Designing a Minibinder for a Megasphaera Phage Transcriptional Regulator

The starting design was a 93-residue minibinder set against a largely helical site on a phage transcriptional regulator from Megasphaera. All structures and binding outcomes here were computed, not measured.

Target sequence (possibly a single domain): MTSTEYLKLVYESEEKANMLLKEISQIQHDLLALNAIDYEKPRVSGGNGRNAMEDRIIGFLDKRDQMLREYLQTVNRPWEFKKLVECMDDERMQAIMKRHYLWHETWEKACEGICSDSWLRRKENGLRAQALEEFDKIFKKNKISSC

Starting design: MKKRPYLFTNFDPDTGEIKEVEFDGDPTKEMKKLYKRLADLANKLIRKRRGRNREKDLDALLDALIVLKQYNKMDSEELKKAIKELEKELKEA

Modelled complex:
Amino acid sequence: MTSTEYLKLVYESEEKANMLLKEISQIQHDLLALNAIDYEKPRVSGGNGRNAMEDRIIGFLDKRDQMLREYLQTVNRPWEFKKLVECMDDERMQAIMKRHYLWHETWEKACEGICSDSWLRRKENGLRAQALEEFDKIFKKNKISSC
Amino acid sequence: MKKRPYLFTNFDPDTGEIKEVEFDGDPTKEMKKLYKRLADLANKLIRKRRGRNREKDLDALLDALIVLKQYNKMDSEELKKAIKELEKELKEA
């Protein structure tokens, strides 16, 4: 996984976490509905109908557990990101990385108050490029799980 | 109005336990205490889940995780109410 791909995961992590919780809640609701149906089934069959219902329930449980694991990994991304950013020597680079990726400020706004004149707006783009380059070096040294 | 601090939560991906809670920014002492209390309650529910029936304790865990993720959207009174409800869930479990 590239540092650019990782930073996208960090940027999207809050929205993805909210979506995962909504989906896990829906699976939990569906499991309760399936269990209610199972109480109403006759127990006469040779297992064909019962086995199919049991397979559906197991499938929902497996999907729920997978999504919960994905949720935990997703909400850990900002923690991992913070630890990597804290390895940067320049506090200005740390600040703009947090402002953009955690607070979703535009790069222009994230650099506000750090660059004070119009020549520095051009250097503002350079500060972004320097921060991303330094982050890439730190990211490659620390080997982050992509899954 | 000041921007609320960013809440960082570090989970163990295998157990779901909250290993660490940190803030970036300046939380009030009251908000910091409330979120630490919430993390403690969530961990108690998580530990119960590992030892017993997962279906009931999963709902309590999801509720705690939702509150932790939405700290920016809750004032202190809403957070106190959510913690009180989680304490009830812990007693009933």
């Amino acid at each position: 996984m590239t540092s650019t791909e990782y930073l996208k995961l960090v940027y999207e992590s809050e929205e993805k976490a909210n979506m995962l919780l909504k989906e896990i809640s829906q699976i939990q609701h569906d499991l309760l509905a399936l269990n209610a149906i199972d109480y109403e089934k006759p127990r006469v069959s040779g297992g064909n109908g019962r086995n199919a219902m049991e397979d559906r329930i197991i499938g929902f449980l497996d999907k729920r557990d997978q999504m919960l694991r994905e949720y935990l990994q997703t909400v850990n991304r900002p923690w991992e990101f913070k630890k990597l950013v804290e390895c940067m020597d320049d506090e200005r680079m740390q600040a703009i990385m947090k402002r953009h990726y955690l607070w979703h400020e535009t790069w222009e706004k994230a650099c506000e108050g750090i660059c004070s004149d119009s020549w520095l707006r051009r250097k503002e783009n350079g500060l972004r490029a320097q921060a991303l380059e330094e982050f890439d070096k730190i990211f490659k040294k620390n080997k982050i799980s992509s899954c | 109005m000041k921007k609320r601090p960013y809440l960082f939560t570090n989970f163990d991906p295998d157990t779901g336990e909250i290993k660490e809670v940190e803030f970036d920014g300046d939380p009030t002492k009251e908000m910091k205490k409330l979120y630490k209390r919430l993390a403690d309650l969530a961990n108690k529910l998580i530990r119960k889940r590992r030892g017993r029936n997962r279906e009931k304790d999963l709902d309590a865990l999801l509720d705690a995780l939702i509150v932790l993720k939405q700290y920016n959207k809750m004032d202190s009174e809403e957070l106190k109410k959510a913690i009180k409800e989680l304490e009830k869930e812990l007693k009933e479990a």

The binder's first strand laid Y6, F8, N10 and F11 along a target surface that included L72, P78, W79, L102 and W103. Its second strand paired E22 and D24 with target lysines, while its second helix brought L58, L62, L65 and I66 against target R64, I24, Y71 and L21, respectively. Each variant was compared with the template, the best design so far.

1. The binder mutations were K to R at position 3 and K to N at position 69. K3 had met target W103 and E105, while K69 had grazed target E14, A17 and Y71. Predicted affinity improved, and this became the template. R3 kept the E105 salt bridge and hydrogen-bonded to the target's K109 backbone, despite lying near positive R99. N69 hydrogen-bonded to target N18. Either new bond may have helped.

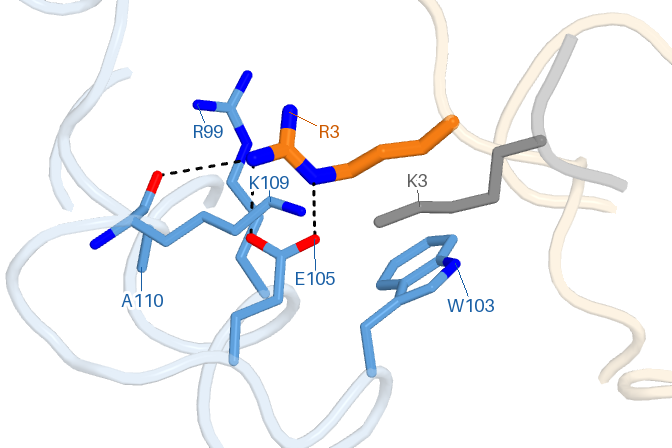
K to R at position 3 near target R99, W103, E105 and K109, with the old side chain gray, the new one orange and target residues blue. Each close-up shows one of several predicted models, with close polar atoms joined by dashes; the description keeps to bonds found in a majority of the models.

2. This variant changed L to Y at position 65 and K to R at position 73. L65 had touched target L21 and Y71, and K73 had paired with target E14. The prediction was worse, so the template stayed. Y65 additionally reached target L68 and L72, and R73 kept the salt bridge, but binder R3 lost its backbone bond. Touching more residues did not guarantee a better fit.

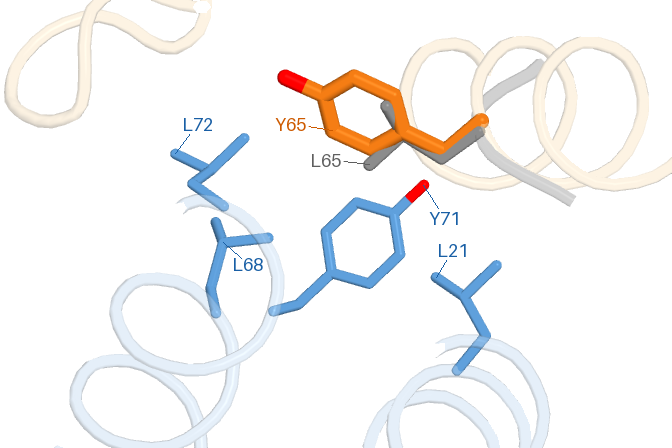
L to Y at position 65, with target L21, L68, Y71 and L72.

3. F became L at position 8, and N became D at position 69. F8 had lain against target P78, W79, K82 and L102, and N69 had bonded to target N18. The model expected diminished binding, and both were dropped. The smaller L8 no longer reached L102, while D69, lacking an amide donor, lost N18. Either loss could have been responsible.

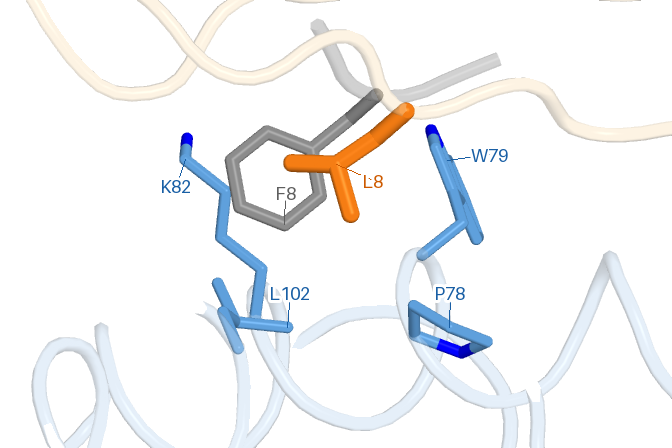
F to L at position 8, with target P78, W79, K82 and L102.

4. The mutations were D to E at position 24 and L to F at position 58. D24 had paired with target K98, and L58 had touched target Q28 and R64. Put simply, the binder was predicted to stick far more tightly, making this the template. E24 kept its salt bridge and reached target K82 and W103, though near negative E86. F58 added target I24. Both larger side chains probably filled available space, but their shares could not be separated.

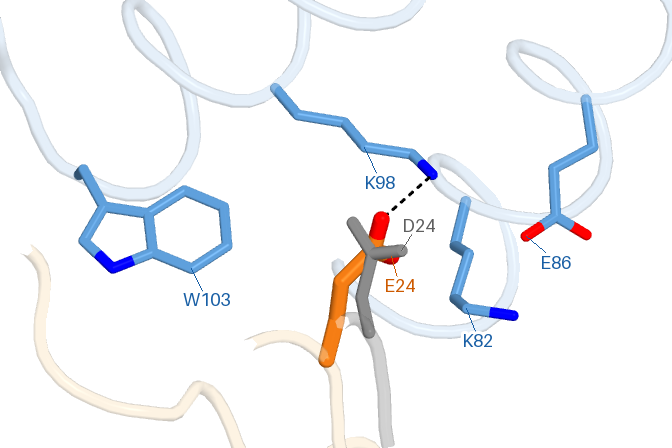
D to E at position 24, with target K82, E86, K98 and W103.

5. F changed to E at position 11, and N to R at position 69. F11 had covered target L72 and N76, and N69 had bonded to target N18. Carrying these, the binder was modelled to bind worse, and neither was kept. E11 retained only a backbone hydrogen bond to N76, and R69 lost N18. A carboxylate was probably a poor neighbor for L72.

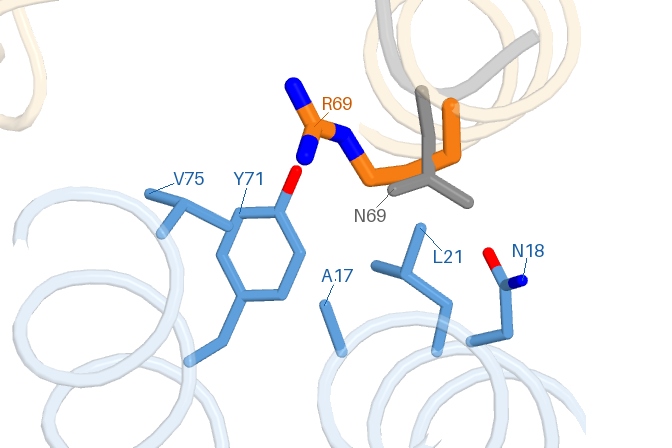
N to R at position 69, with target N18, L21 and Y71.

6. This variant took N to I at position 10 and E to W at position 24. N10 had rested on target W79, and E24 had paired with target K98. Predicted affinity declined, so the template stood. I10 still met W79, and W24 touched target K98, L102 and W103. Its nonpolar contacts perhaps could not repay the lost salt bridge.

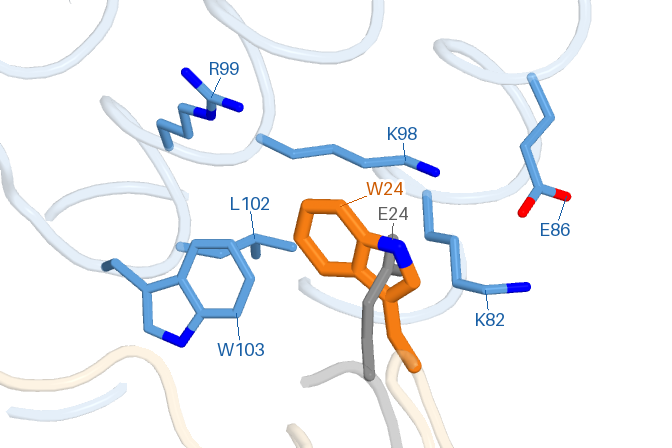
E to W at position 24, with target K98, L102 and W103.

7. Y became L at position 6, and N became Q at position 10. Y6 had touched target E14, P78, L102 and W103, and N10 target W79. The computed call was no real difference, leaving the template unchanged. L6 kept L102 and W103, and Q10 kept W79, suggesting that a leucine supplied the packing that mattered at position 6.

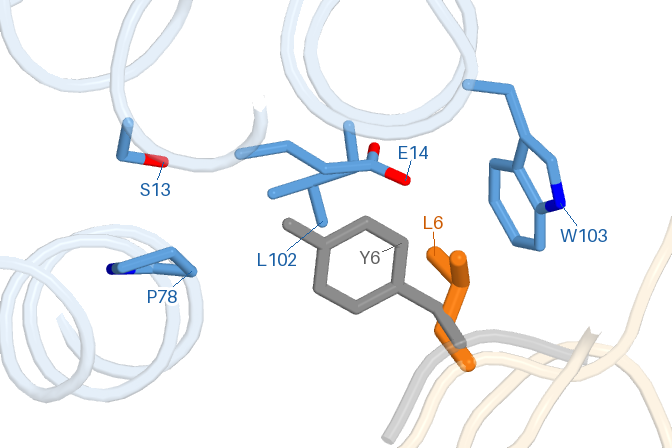
Y to L at position 6, with target E14, P78, L102 and W103.

8. The mutations were F to I at position 11 and E to Q at position 22. F11 had covered target L72 and N76, and E22 had formed salt bridges with target K82 and K83. The model expected essentially unaltered binding, and neither was adopted. I11 preserved the packing and added target V75, while Q22 hydrogen-bonded to K82. Neither the ring nor the charge appeared essential.

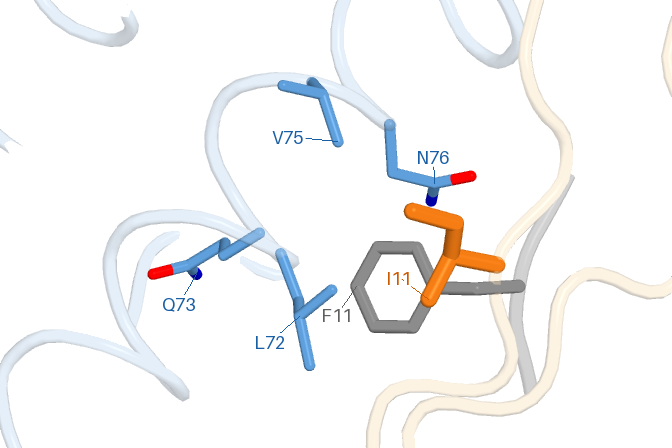
F to I at position 11, with target L72, V75 and N76.

9. R changed to W at position 3, and R to N at position 4. R3 had paired with target E105, while R4 had paired with target E14 and made a backbone bond to W103. The binder was predicted to stick far less tightly, and the variant was discarded. The pose shifted: W3 moved toward target S13, A17 and V75, N4 made no lasting contact, and binder Y6 lost P78 and L102. The original pair had probably anchored this loop.

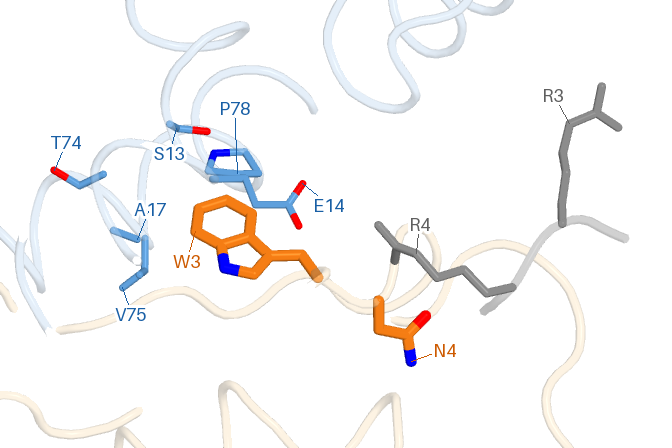
R to W at position 3 and R to N at position 4, with the old binder overlaid on the new pose near target S13, E14, A17 and V75.

10. This variant changed F to Y at position 8 and N to Q at position 69. F8 had spanned target P78, W79, K82 and L102, and N69 had bonded to target N18. Carrying both, the binder was modelled to bind like the template, which stayed. Y8 kept those neighbors, and Q69 bonded to N18 and target Y71. Conserving the ring and the amide likely conserved their roles.

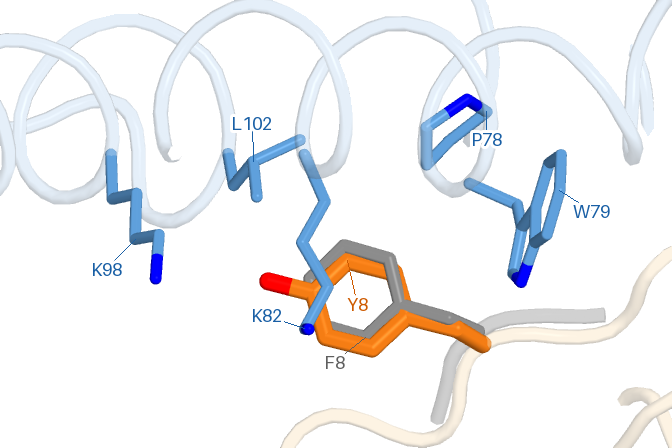
F to Y at position 8, with target P78, W79, K82 and L102.

11. E became I at position 20, and L became T at position 61. E20 had touched target W79, while binder L61 had only brushed target L68. Predicted affinity fell, and both were set aside. I20 still touched W79, and T61 made no persistent contact. These small contact changes did not explain the decline.

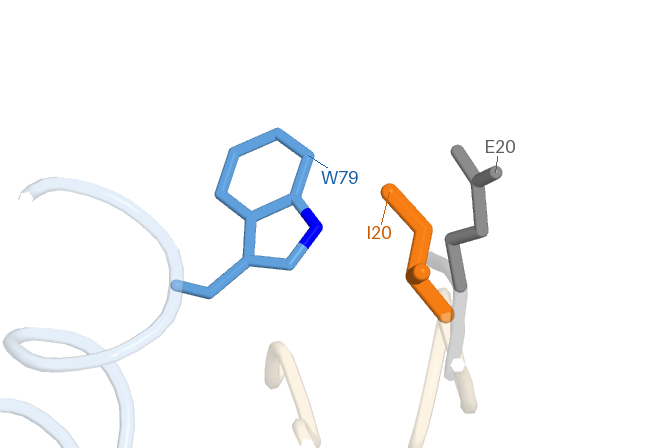
E to I at position 20, with target W79.

12. The mutations were E to I at position 22 and F to E at position 58. E22 had paired with target K82 and K83, and F58 had covered target I24, Q28 and R64. The computed call was worse, so the template remained. I22 merely touched K82, while E58 lost the ring's packing and sat near negative target D65. Since variant 8 tolerated an uncharged position 22, position 58 was the likelier cause, though it was not tested alone.

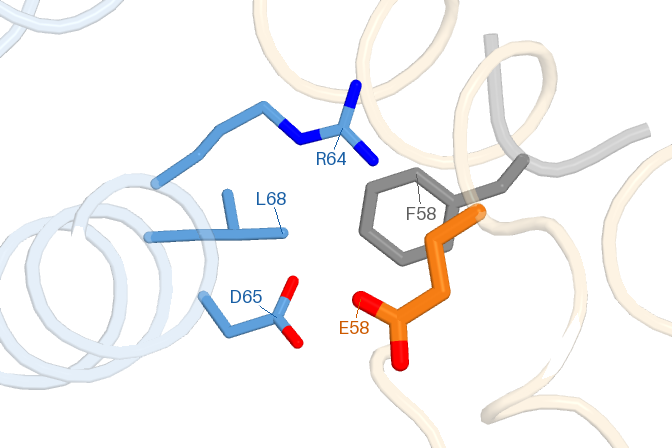
F to E at position 58, with the old binder overlaid on the new pose near target R64, D65 and L68.

13. F changed to Y at position 11, and I to Q at position 66. F11 had covered target L72 and N76, and I66 had skimmed target L21 and S25. The model expected about the same binding, and neither was retained. Y11 kept the packing and added target V75, while Q66 hydrogen-bonded to S25, perhaps too exposed a bond to add much.

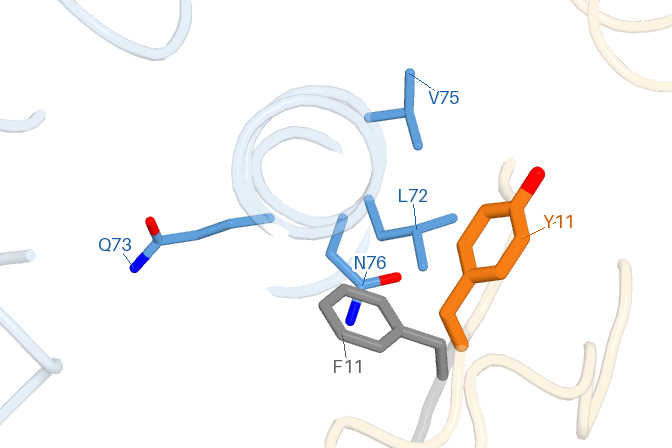
F to Y at position 11, with target L72, V75 and N76.

14. This variant took R to L at position 3 and Y to A at position 6. R3 had paired with target E105, and Y6 had touched target E14, P78, L102 and W103. The binder was predicted to stick less tightly, so the template held. L3 met target A95, R99 and W103 without a salt bridge, A6 hardly reached W103, and binder R4 lost its backbone bond. Lost charge and lost bulk may both have loosened this end.

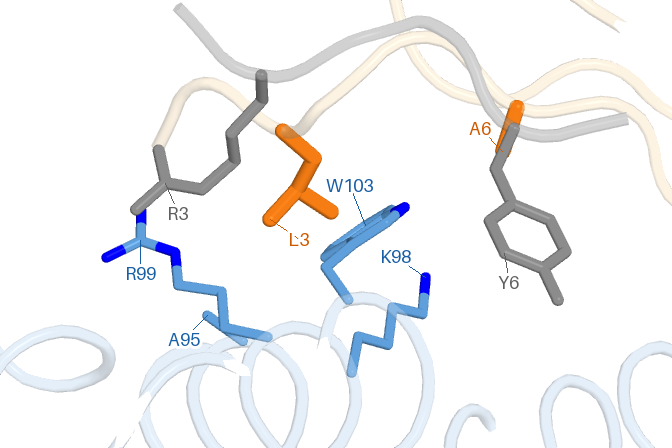
R to L at position 3 and Y to A at position 6, with the old binder overlaid on the new pose near target A95, R99 and W103.

15. L became V at position 7, and N became H at position 10. L7 had made no lasting target contact, and N10 had rested on target W79. With these, the binder was modelled to bind much as before, and the template stayed. V7 remained uninvolved and H10 still met W79, suggesting that position 10 accepted varied polar side chains.

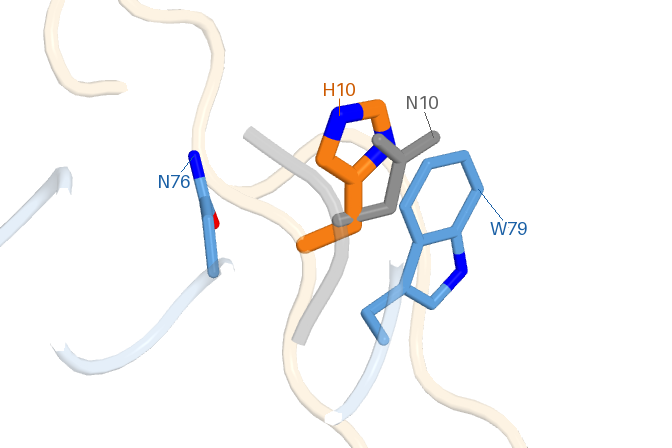
N to H at position 10, with target N76 and W79.

16. The mutations were R to K at position 4 and E to D at position 22. R4 had engaged target E14 and W103, and E22 target K82 and K83. Predicted affinity was about level, and neither was carried forward. D22 kept its salt bridges. K4 lost E14 but kept the backbone bond to W103, which may have been the more important link.

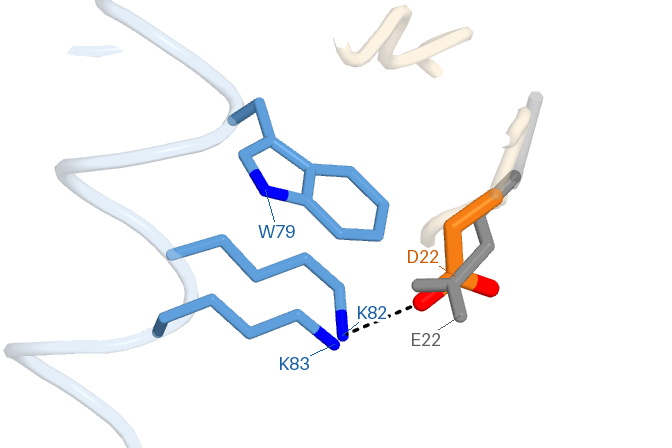
E to D at position 22, with target W79, K82 and K83.

17. T changed to L at position 9, and P to L at position 13. T9 had lightly touched target V75, N76 and W79, while P13 had no stable contact. The computed call was better, and this became the template. L9 settled against V75, and L13 met target L72 and Q73, with a backbone hydrogen bond to target R69. Both plausibly extended the nonpolar interface, and removing proline also freed a backbone NH.

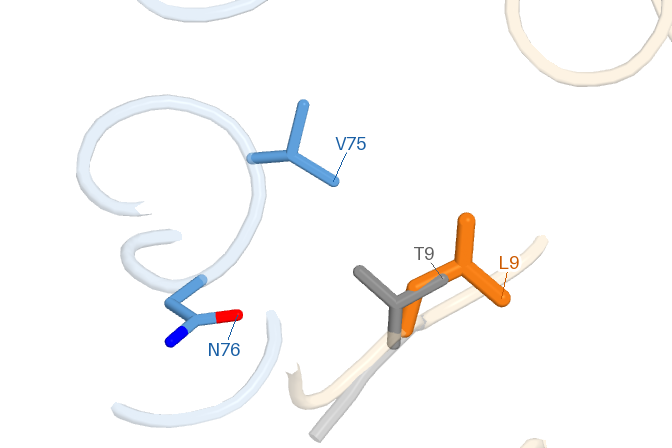
T to L at position 9, with target V75 and N76.

Variant 17 was the best overall, combining the mutations of variants 1, 4 and 17. It was predicted to bind far better than the start, with a confidently modelled interface.

Final design: MKRRPYLFLNFDLDTGEIKEVEFEGDPTKEMKKLYKRLADLANKLIRKRRGRNREKDFDALLDALIVLNQYNKMDSEELKKAIKELEKELKEA

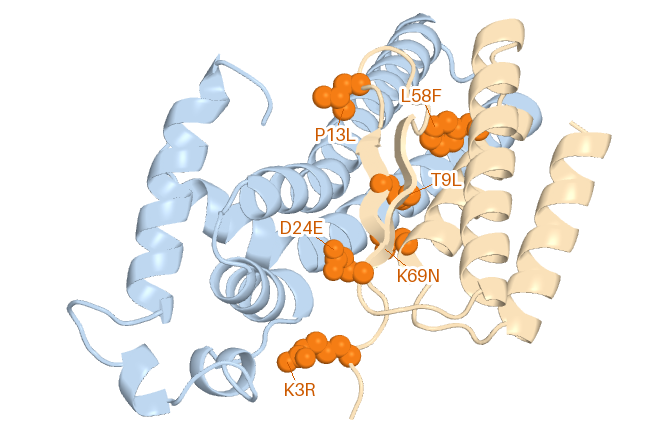
The final complex, with the target pale blue, the binder pale orange and side chains that differ from the start as orange spheres.

Although mutations always came in pairs, the predictions favored a consistent pattern. The binder's first strand and following loop needed substantial hydrophobic side chains: Y or L at 6 against target L102 and W103, F or Y at 8 against P78 and W79, F, I or Y at 11 against L72, and leucines at 9 and 13 near V75 and L72. On the second helix, they favored F at 58 against target I24, Q28 and R64, and an amide at 69 facing N18.

Among charged binder residues, the predictions favored R at 3 for target E105, R or K at 4, and E at 24 for target K98. Position 22 accepted E, D or Q, and position 10 accepted N, Q or H. They argued against acids at 11, 58 or 69, hydrophobic replacements at 3 or 24, shrinking 6 to alanine or 8 to leucine, and adding bulk at 65 merely to touch more of the target.